Mutating an antibody Fv against a DUF7683 protein

The target is a DUF7683 domain-containing protein from the Rhizobium/Agrobacterium group.

Target sequence: MQKVERYIASFEKTGSRLLIKKVRIPGDDLEYLKTIFAVKDDDPCMYDYYDLTEDLAEKLIERYGFEFSFSEFDYALGAEAV

Starting Fv, numbered sequentially along each chain: VH: QVQLQQPGTDLVKPGASVKLSCKASGYTFTYNYMHWVKQRPGQGLEWIGNIRLRDGSTNQNEKFKNKATLTVDKSSSTAYMHLSSLTSEDSAVYYCAIGDFDGIYWGQGTTLTVSS VL: DIVMTQSQKFMSTSVGDRVSVTCKASQNIKNKLAWYQQKPGQSPKALIYSASTRASGVPDRFTGSGSGTDFTLTISDVQSEDLTEYFCEQGDSDPLTFGGGTKLEIK

In silico complex, binder last:
Amino acid sequence: MQKVERYIASFEKTGSRLLIKKVRIPGDDLEYLKTIFAVKDDDPCMYDYYDLTEDLAEKLIERYGFEFSFSEFDYALGAEAV
Amino acid sequence: QVQLQQPGTDLVKPGASVKLSCKASGYTFTYNYMHWVKQRPGQGLEWIGNIRLRDGSTNQNEKFKNKATLTVDKSSSTAYMHLSSLTSEDSAVYYCAIGDFDGIYWGQGTTLTVSS
Amino acid sequence: DIVMTQSQKFMSTSVGDRVSVTCKASQNIKNKLAWYQQKPGQSPKALIYSASTRASGVPDRFTGSGSGTDFTLTISDVQSEDLTEYFCEQGDSDPLTFGGGTKLEIK
């Protein structure tokens, strides 16, 4: 398995739709993330981006203490090689 | 760092169609929106629309809804803009651009010439 | 559509001067304003985004200020390579729109 850092990316909802923030998910938490996201068949290690719904955000708040404002931003789970 | 590669020139006849490409490299931007912009001498810059590379979703300037169609091939990290029913008004430099965390990156532009 | 106005099409300056390029939006765009530099025959280069955030690799003599409807790009200690064209762009809402440009010329 390739070593990656995982994060929640924040995107502006309209206009330029800039990526304005990345918040790192601590540790190697792939098995937890697989329990809450619908993992793509061709991406068993979740190297691709996954959209974050408000329901999923509640789980991430509980586990990691993240803050979200869905009125202003869209969010996605991402991964980058280290 | 994001790099965007566009062909330098294309020459087409009026009434034809053309498919302009923008090949992206660099991992982090494949997720975000790629924008297309038209620039004619003396006319300034016009936003055509954008496409999200990961899923192909689009937002488009109403001015161009019947002129331009945006698509993406995620496997090759290449975005395309199809321009139809070409006229001399379509002769311009066409840019792709993408925002990343540390800046906004532009391709070198494709100069399209529509000539009879 | 949000109209972006750069009231000065040309501005005269000298190397070493401090110059300010202005941009006005027809409505409140918060801080969603970018500044671009474009040299002849080249693609735009982003200098500032989000009104005041300098893009990576851009010299700190370029600063952006303003919010809402009135925005300024300030170039301190103007260099010869800065004598080119500057555009603003609003990134608040679709369609994204650009100012008409301001060309800095030698005095």

All structures and outcomes here are computed predictions about the interface, not measurements.

Problem 1. How does VH R52N, in CDR-H2, change binding?

Solution. It erodes predicted binding, so the starting design remains the incumbent, the best so far. Neither side chain steadily touches the target, and direct contacts leave the loss unexplained.

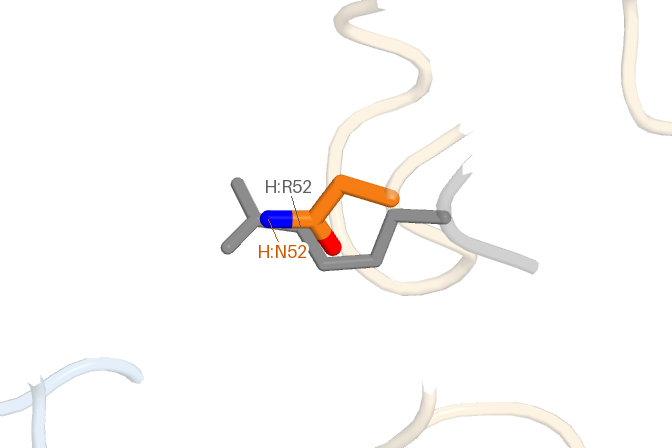
VH R52N, with the old side chain gray and the new orange; target residues, blue in close-ups, are too distant to appear. Each close-up shows one of several predicted models, with close polar atoms joined by dashes; the description keeps to bonds found in a majority of the models.

Problem 2. Are VH T28A and Y33M (CDR-H1) with VL D94S (CDR-L3) tolerated?

Solution. No, predicted affinity falls sharply, and the model cannot place the variant reliably. In the incumbent, VH Y33 lies against target R17 while VL D94 pairs with its charge. Removing both partners may be responsible.

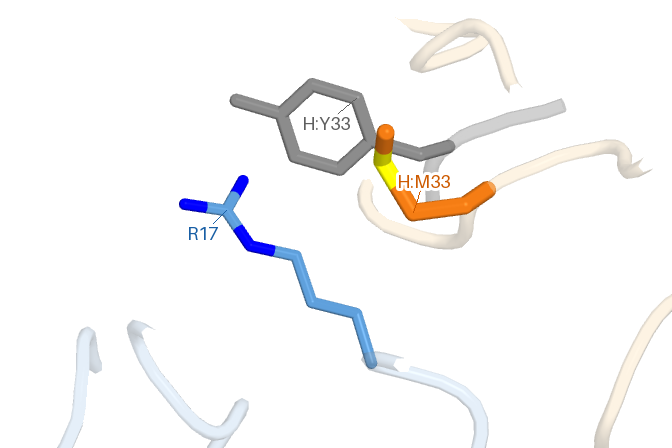
VH Y33M beside target R17.

Problem 3. Is VH T28E worse at binding than the incumbent?

Solution. No, it is predicted to be equivalent, and is not kept. Threonine only grazes target Y49 and glutamate finds no steady partner, so little seems at stake.

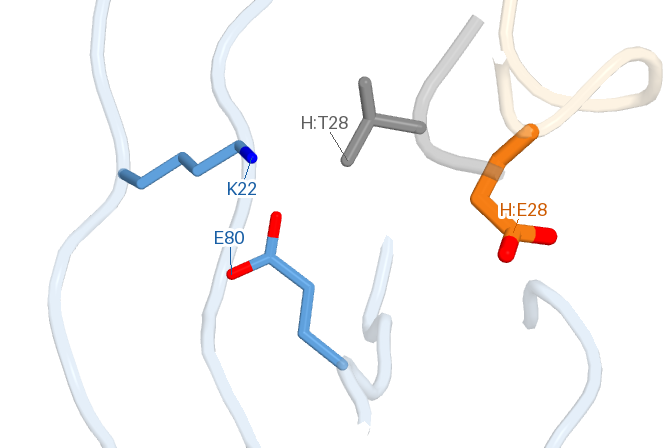
VH T28E with target K22 and E80.

Problem 4. What does VH Y31R, in CDR-H1, do to binding?

Solution. It boosts predicted binding and is carried forward. Tyrosine rests against target F11, Y49 and A76, whereas the long, flexible arginine meets L19 and Y49. VH R52 gains a salt bridge to target D51, although VH N59 loses its hydrogen bond to target R17. The L19 contact and new charge pair plausibly outweigh the losses.

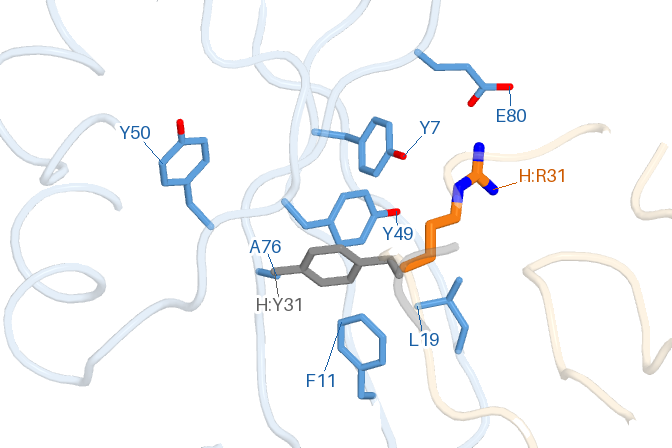
VH Y31R among target F11, L19, Y49 and A76.

Problem 5. Does affinity survive VH R31Y and N32R with VL N31D (CDR-L1)?

Solution. No, modelled affinity drops. The restored tyrosine hydrogen-bonds to target D51 but misses L19. VH R32 bonds to target Y49, giving up asparagine's hold on target F11 and the R17 backbone. VL position 31 has no steady contact either way, so the VH mutations are likelier causes.

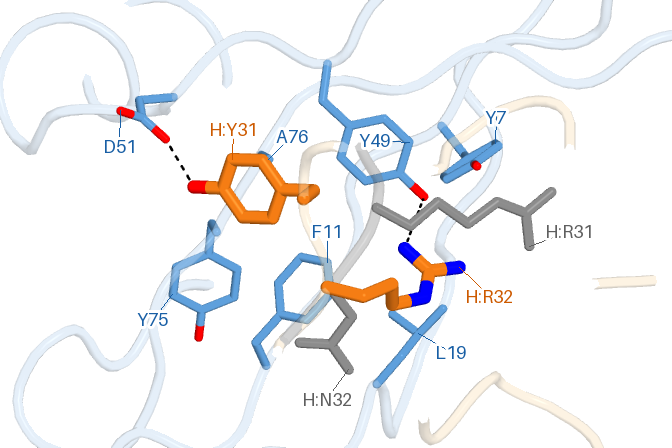
VH R31Y and N32R near target F11, L19, Y49 and D51.

Problem 6. Is VH R52Y worse than the incumbent?

Solution. Yes, predicted binding is worse. Tyrosine touches target F11 and hydrogen-bonds to D51, but this neutral ring apparently cannot replace arginine and its salt bridge.

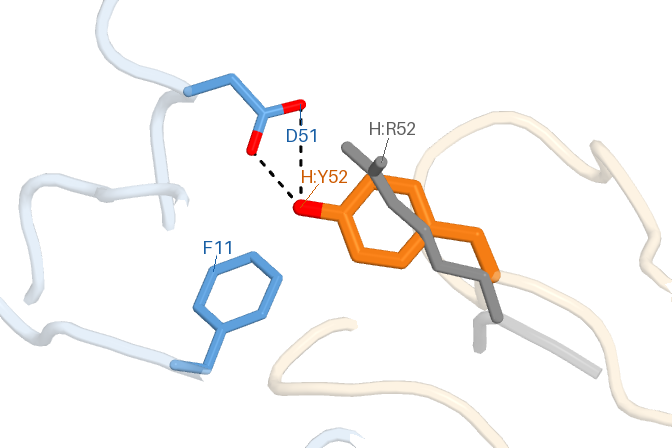
VH R52Y with target F11 and D51.

Problem 7. Explain briefly how VH R31F changes binding.

Solution. It weakens computed binding. Phenylalanine keeps target Y49 but, like tyrosine, misses L19, suggesting that a flexible chain fits here better than a rigid ring.

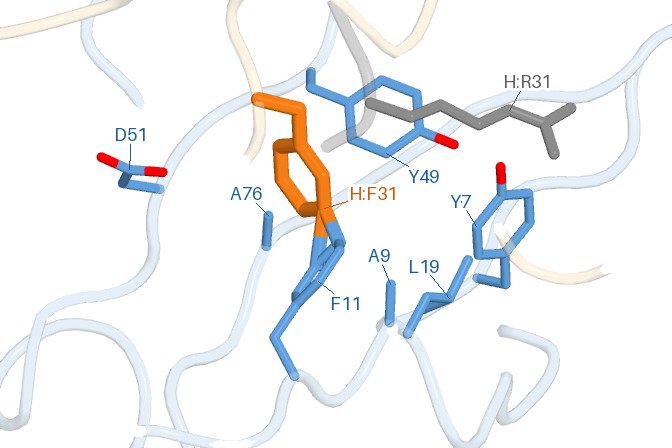
VH R31F near target F11, L19 and Y49.

Problem 8. Are VH T28I, Y33S and R52Q tolerated together?

Solution. No, predicted affinity declines. Isoleucine gains packing against target D48, but the small serine scarcely reaches target R17 and glutamine loses the D51 salt bridge. Either loss could matter.

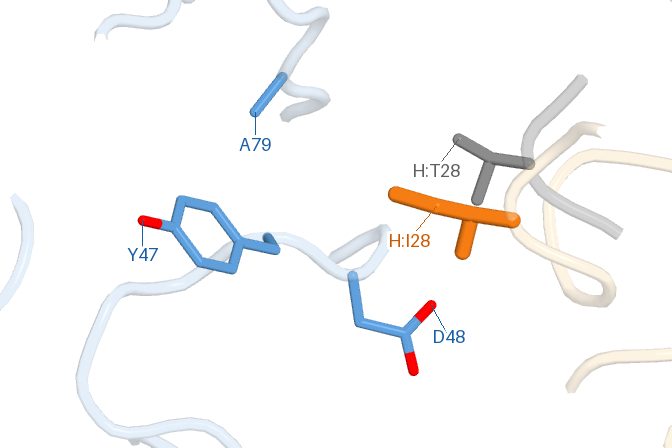
VH T28I with target Y47, D48 and A79.

Problem 9. With VH R31 now present, is the VH R52N variant worse than the incumbent?

Solution. Yes, it is predicted to bind less well. The short, neutral asparagine loses the salt bridge to target D51. That is probably only part of the reason, since this mutation also hurts in step 1, with no bridge to lose.

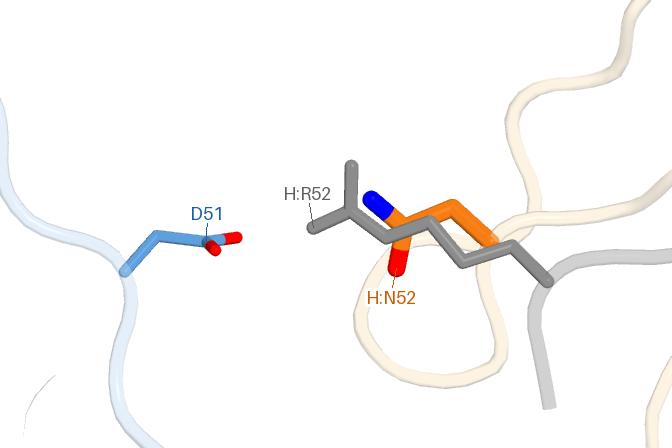
VH R52N beside target D51.

Problem 10. How do VH R31Y and R52Y with VL D92Y (CDR-L3) affect binding?

Solution. They greatly erode predicted binding. The VH tyrosines forfeit packing against target L19 and the D51 salt bridge, while VL position 92 loses its backbone hydrogen bond to target T14. VH N32 also releases target F11 and R17. The blame cannot be apportioned.

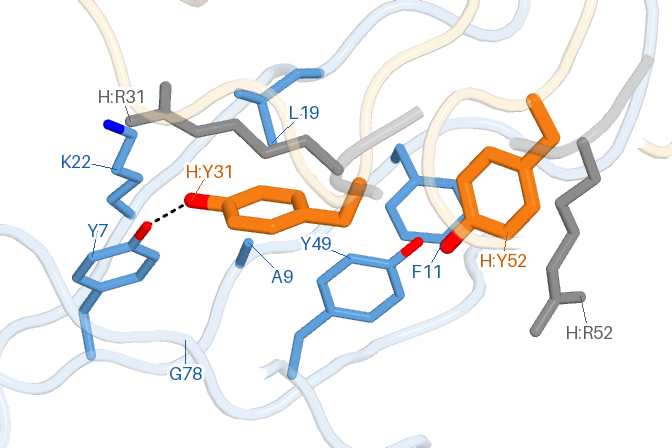
VH R31Y and R52Y near target F11, L19 and Y49.

Problem 11. Is VH F101W (CDR-H3) with VL G91H and D94Q (CDR-L3) tolerated?

Solution. No, much of the modelled affinity is lost, and the pose shifts. Tryptophan loses phenylalanine's contacts with target A9 and L19. VL H91 keeps the backbone bond to target S16, but VL Q94 trades the salt bridge with target R17 for a bond to the G15 backbone. Added bulk and lost charge may both contribute.

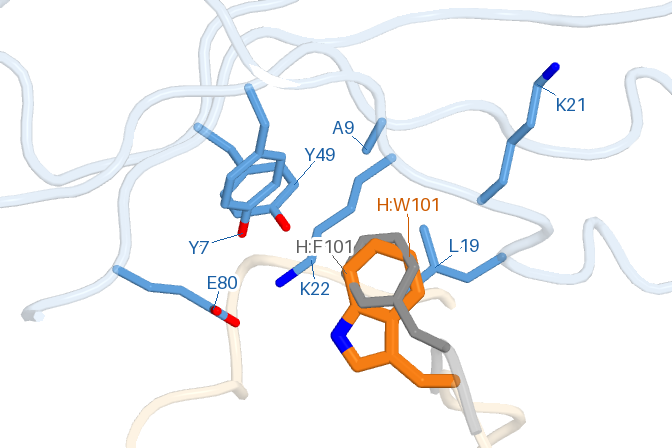
VH F101W among target Y7, A9, L19, K21 and K22.

Problem 12. Is the variant with VL G91H, D92S and S93I worse than the incumbent?

Solution. Yes, far worse in the prediction. Histidine touches target S16 but lacks glycine's backbone bond to it. Serine preserves the bond to target T14, and isoleucine only brushes T14 and G15. Both variants with VL H91 fare badly, hinting that space is tight, though neither isolates it.

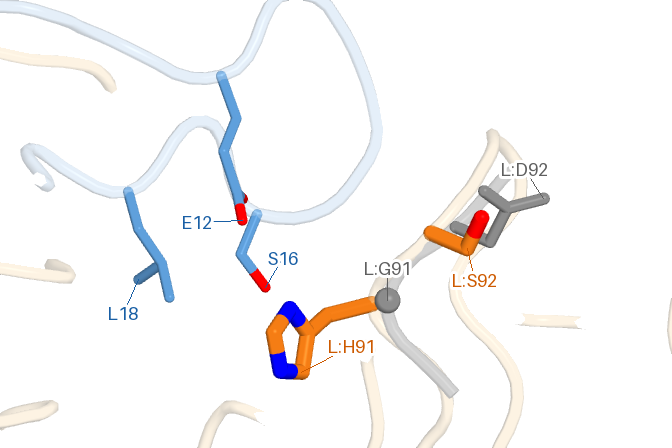
VL G91H and D92S with target E12, S16 and L18.

Problem 13. What do VH Y33K and VL D94Y and L96P do to binding?

Solution. They severely weaken predicted binding, and no dependable pose emerges. Target R17 loses its aromatic and acidic partners, and lysine could repel it. Proline replaces a leucine lying against target G15 and S16, and may distort CDR-L3.

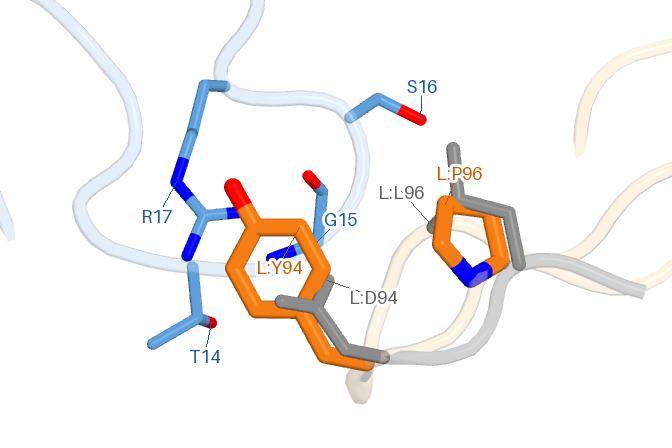
VL D94Y and L96P, overlaid on the incumbent's pose, with target T14, G15, S16 and R17.

Problem 14. Is VH F101S tolerated without loss of affinity?

Solution. Yes, predicted affinity is about unchanged, and the incumbent stays. Phenylalanine touches target Y7, A9, L19, K21 and K22, while serine merely skims L19 and K22. Either the ring contributes little, or a new hydrogen bond from VH R31 to target Y49 compensates.

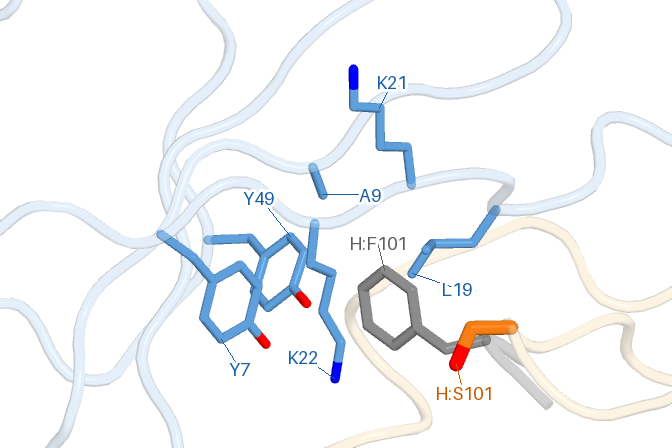
VH F101S among target Y7, A9, L19, K21 and K22.

Problem 15. Is the variant with VH R31Y, N32I and R52Y worse than the incumbent?

Solution. Yes, computed binding is far worse. VH Y31 again misses target L19, and neither VH I32 nor Y52 makes steady contact. Isoleucine's side chain cannot replace asparagine's hydrogen bond to the target R17 backbone, which probably compounds the lost D51 salt bridge.

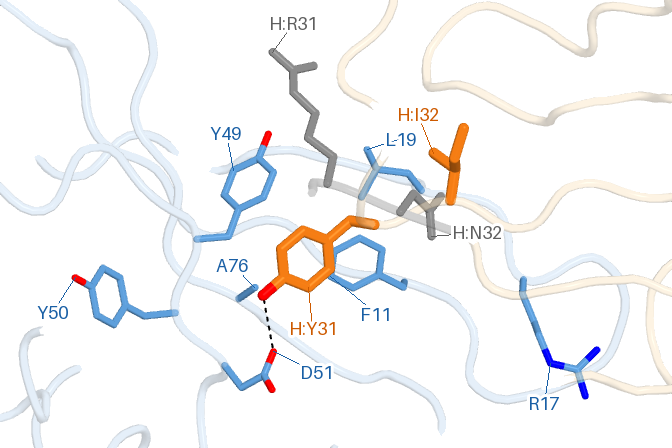
VH R31Y and N32I near target F11, R17, L19 and Y49.

Problem 16. How does VH I104L, in CDR-H3, change binding?

Solution. It improves predicted binding and is kept. Isoleucine sits against target L18, whereas leucine only grazes S16 and L18. Elsewhere, VH R31 gains target F11, and VH F101 exchanges target Y7 and A9 for I20. Different branching may let the loops settle, but the contacts give no clear explanation.

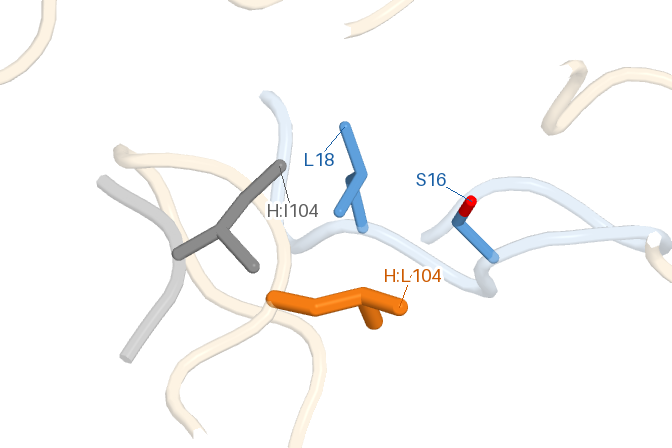
VH I104L with target S16 and L18.

Problem 17. Are VH N32H, Y33W and L53P tolerated?

Solution. Yes, predicted affinity even improves, and all are kept. Histidine leaves target F11 and the R17 backbone for L19. Tryptophan retains target R17, and its broader ring may better suit that flat, charged group. VH position 53, in CDR-H2, has no steady contact before or after. VH T28 gains hydrogen bonds to target A79 and E80. No single mutation can take the credit.

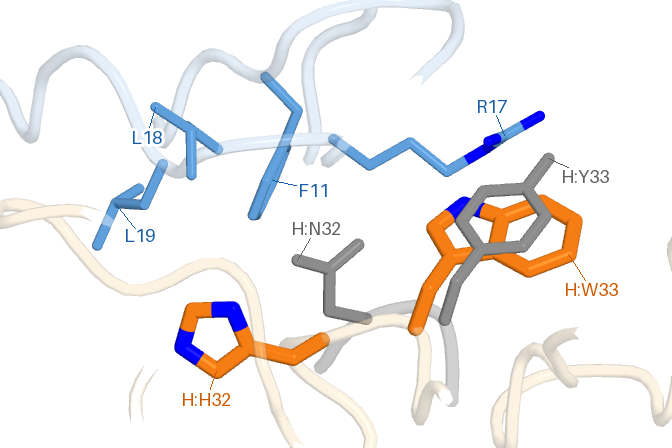
VH N32H and Y33W with target F11, R17, L18 and L19.

The best design carries VH Y31R, N32H, Y33W, L53P and I104L, with VL unchanged. It is predicted to bind far better than the start, through a confidently modelled interface.

Final sequence: VH: QVQLQQPGTDLVKPGASVKLSCKASGYTFTRHWMHWVKQRPGQGLEWIGNIRPRDGSTNQNEKFKNKATLTVDKSSSTAYMHLSSLTSEDSAVYYCAIGDFDGLYWGQGTTLTVSS VL: DIVMTQSQKFMSTSVGDRVSVTCKASQNIKNKLAWYQQKPGQSPKALIYSASTRASGVPDRFTGSGSGTDFTLTISDVQSEDLTEYFCEQGDSDPLTFGGGTKLEIK

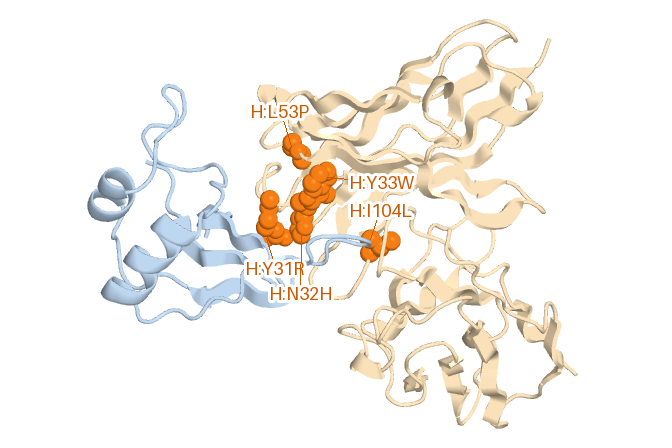
The final complex, with the target pale blue, the binder pale orange and mutated side chains as orange spheres.

The predictions favor a binder that grips the target's T14 to L19 loop. Target R17 takes an aromatic ring at VH 33 and an acid at VL 94. VH H35 and the backbones of VL G91 and D92 supply hydrogen bonds, while VL L96 adds nonpolar packing. Support for these preferences comes from contacts and combined mutations only.

Single mutations favor arginine at VH 31 and 52, and leucine at VH 104. In the final model, VH R31 lies against target F11, L19 and Y49 and pairs with E80, VH H32 also meets target L19, and VH R52 and R54 pair with target D51. VH 101 accepts serine despite its ring's broad contacts. The predictions disfavor rings at VH 31, neutral replacements at VH 52, and combinations that add bulk at VL 91 or strip target R17 of its partners.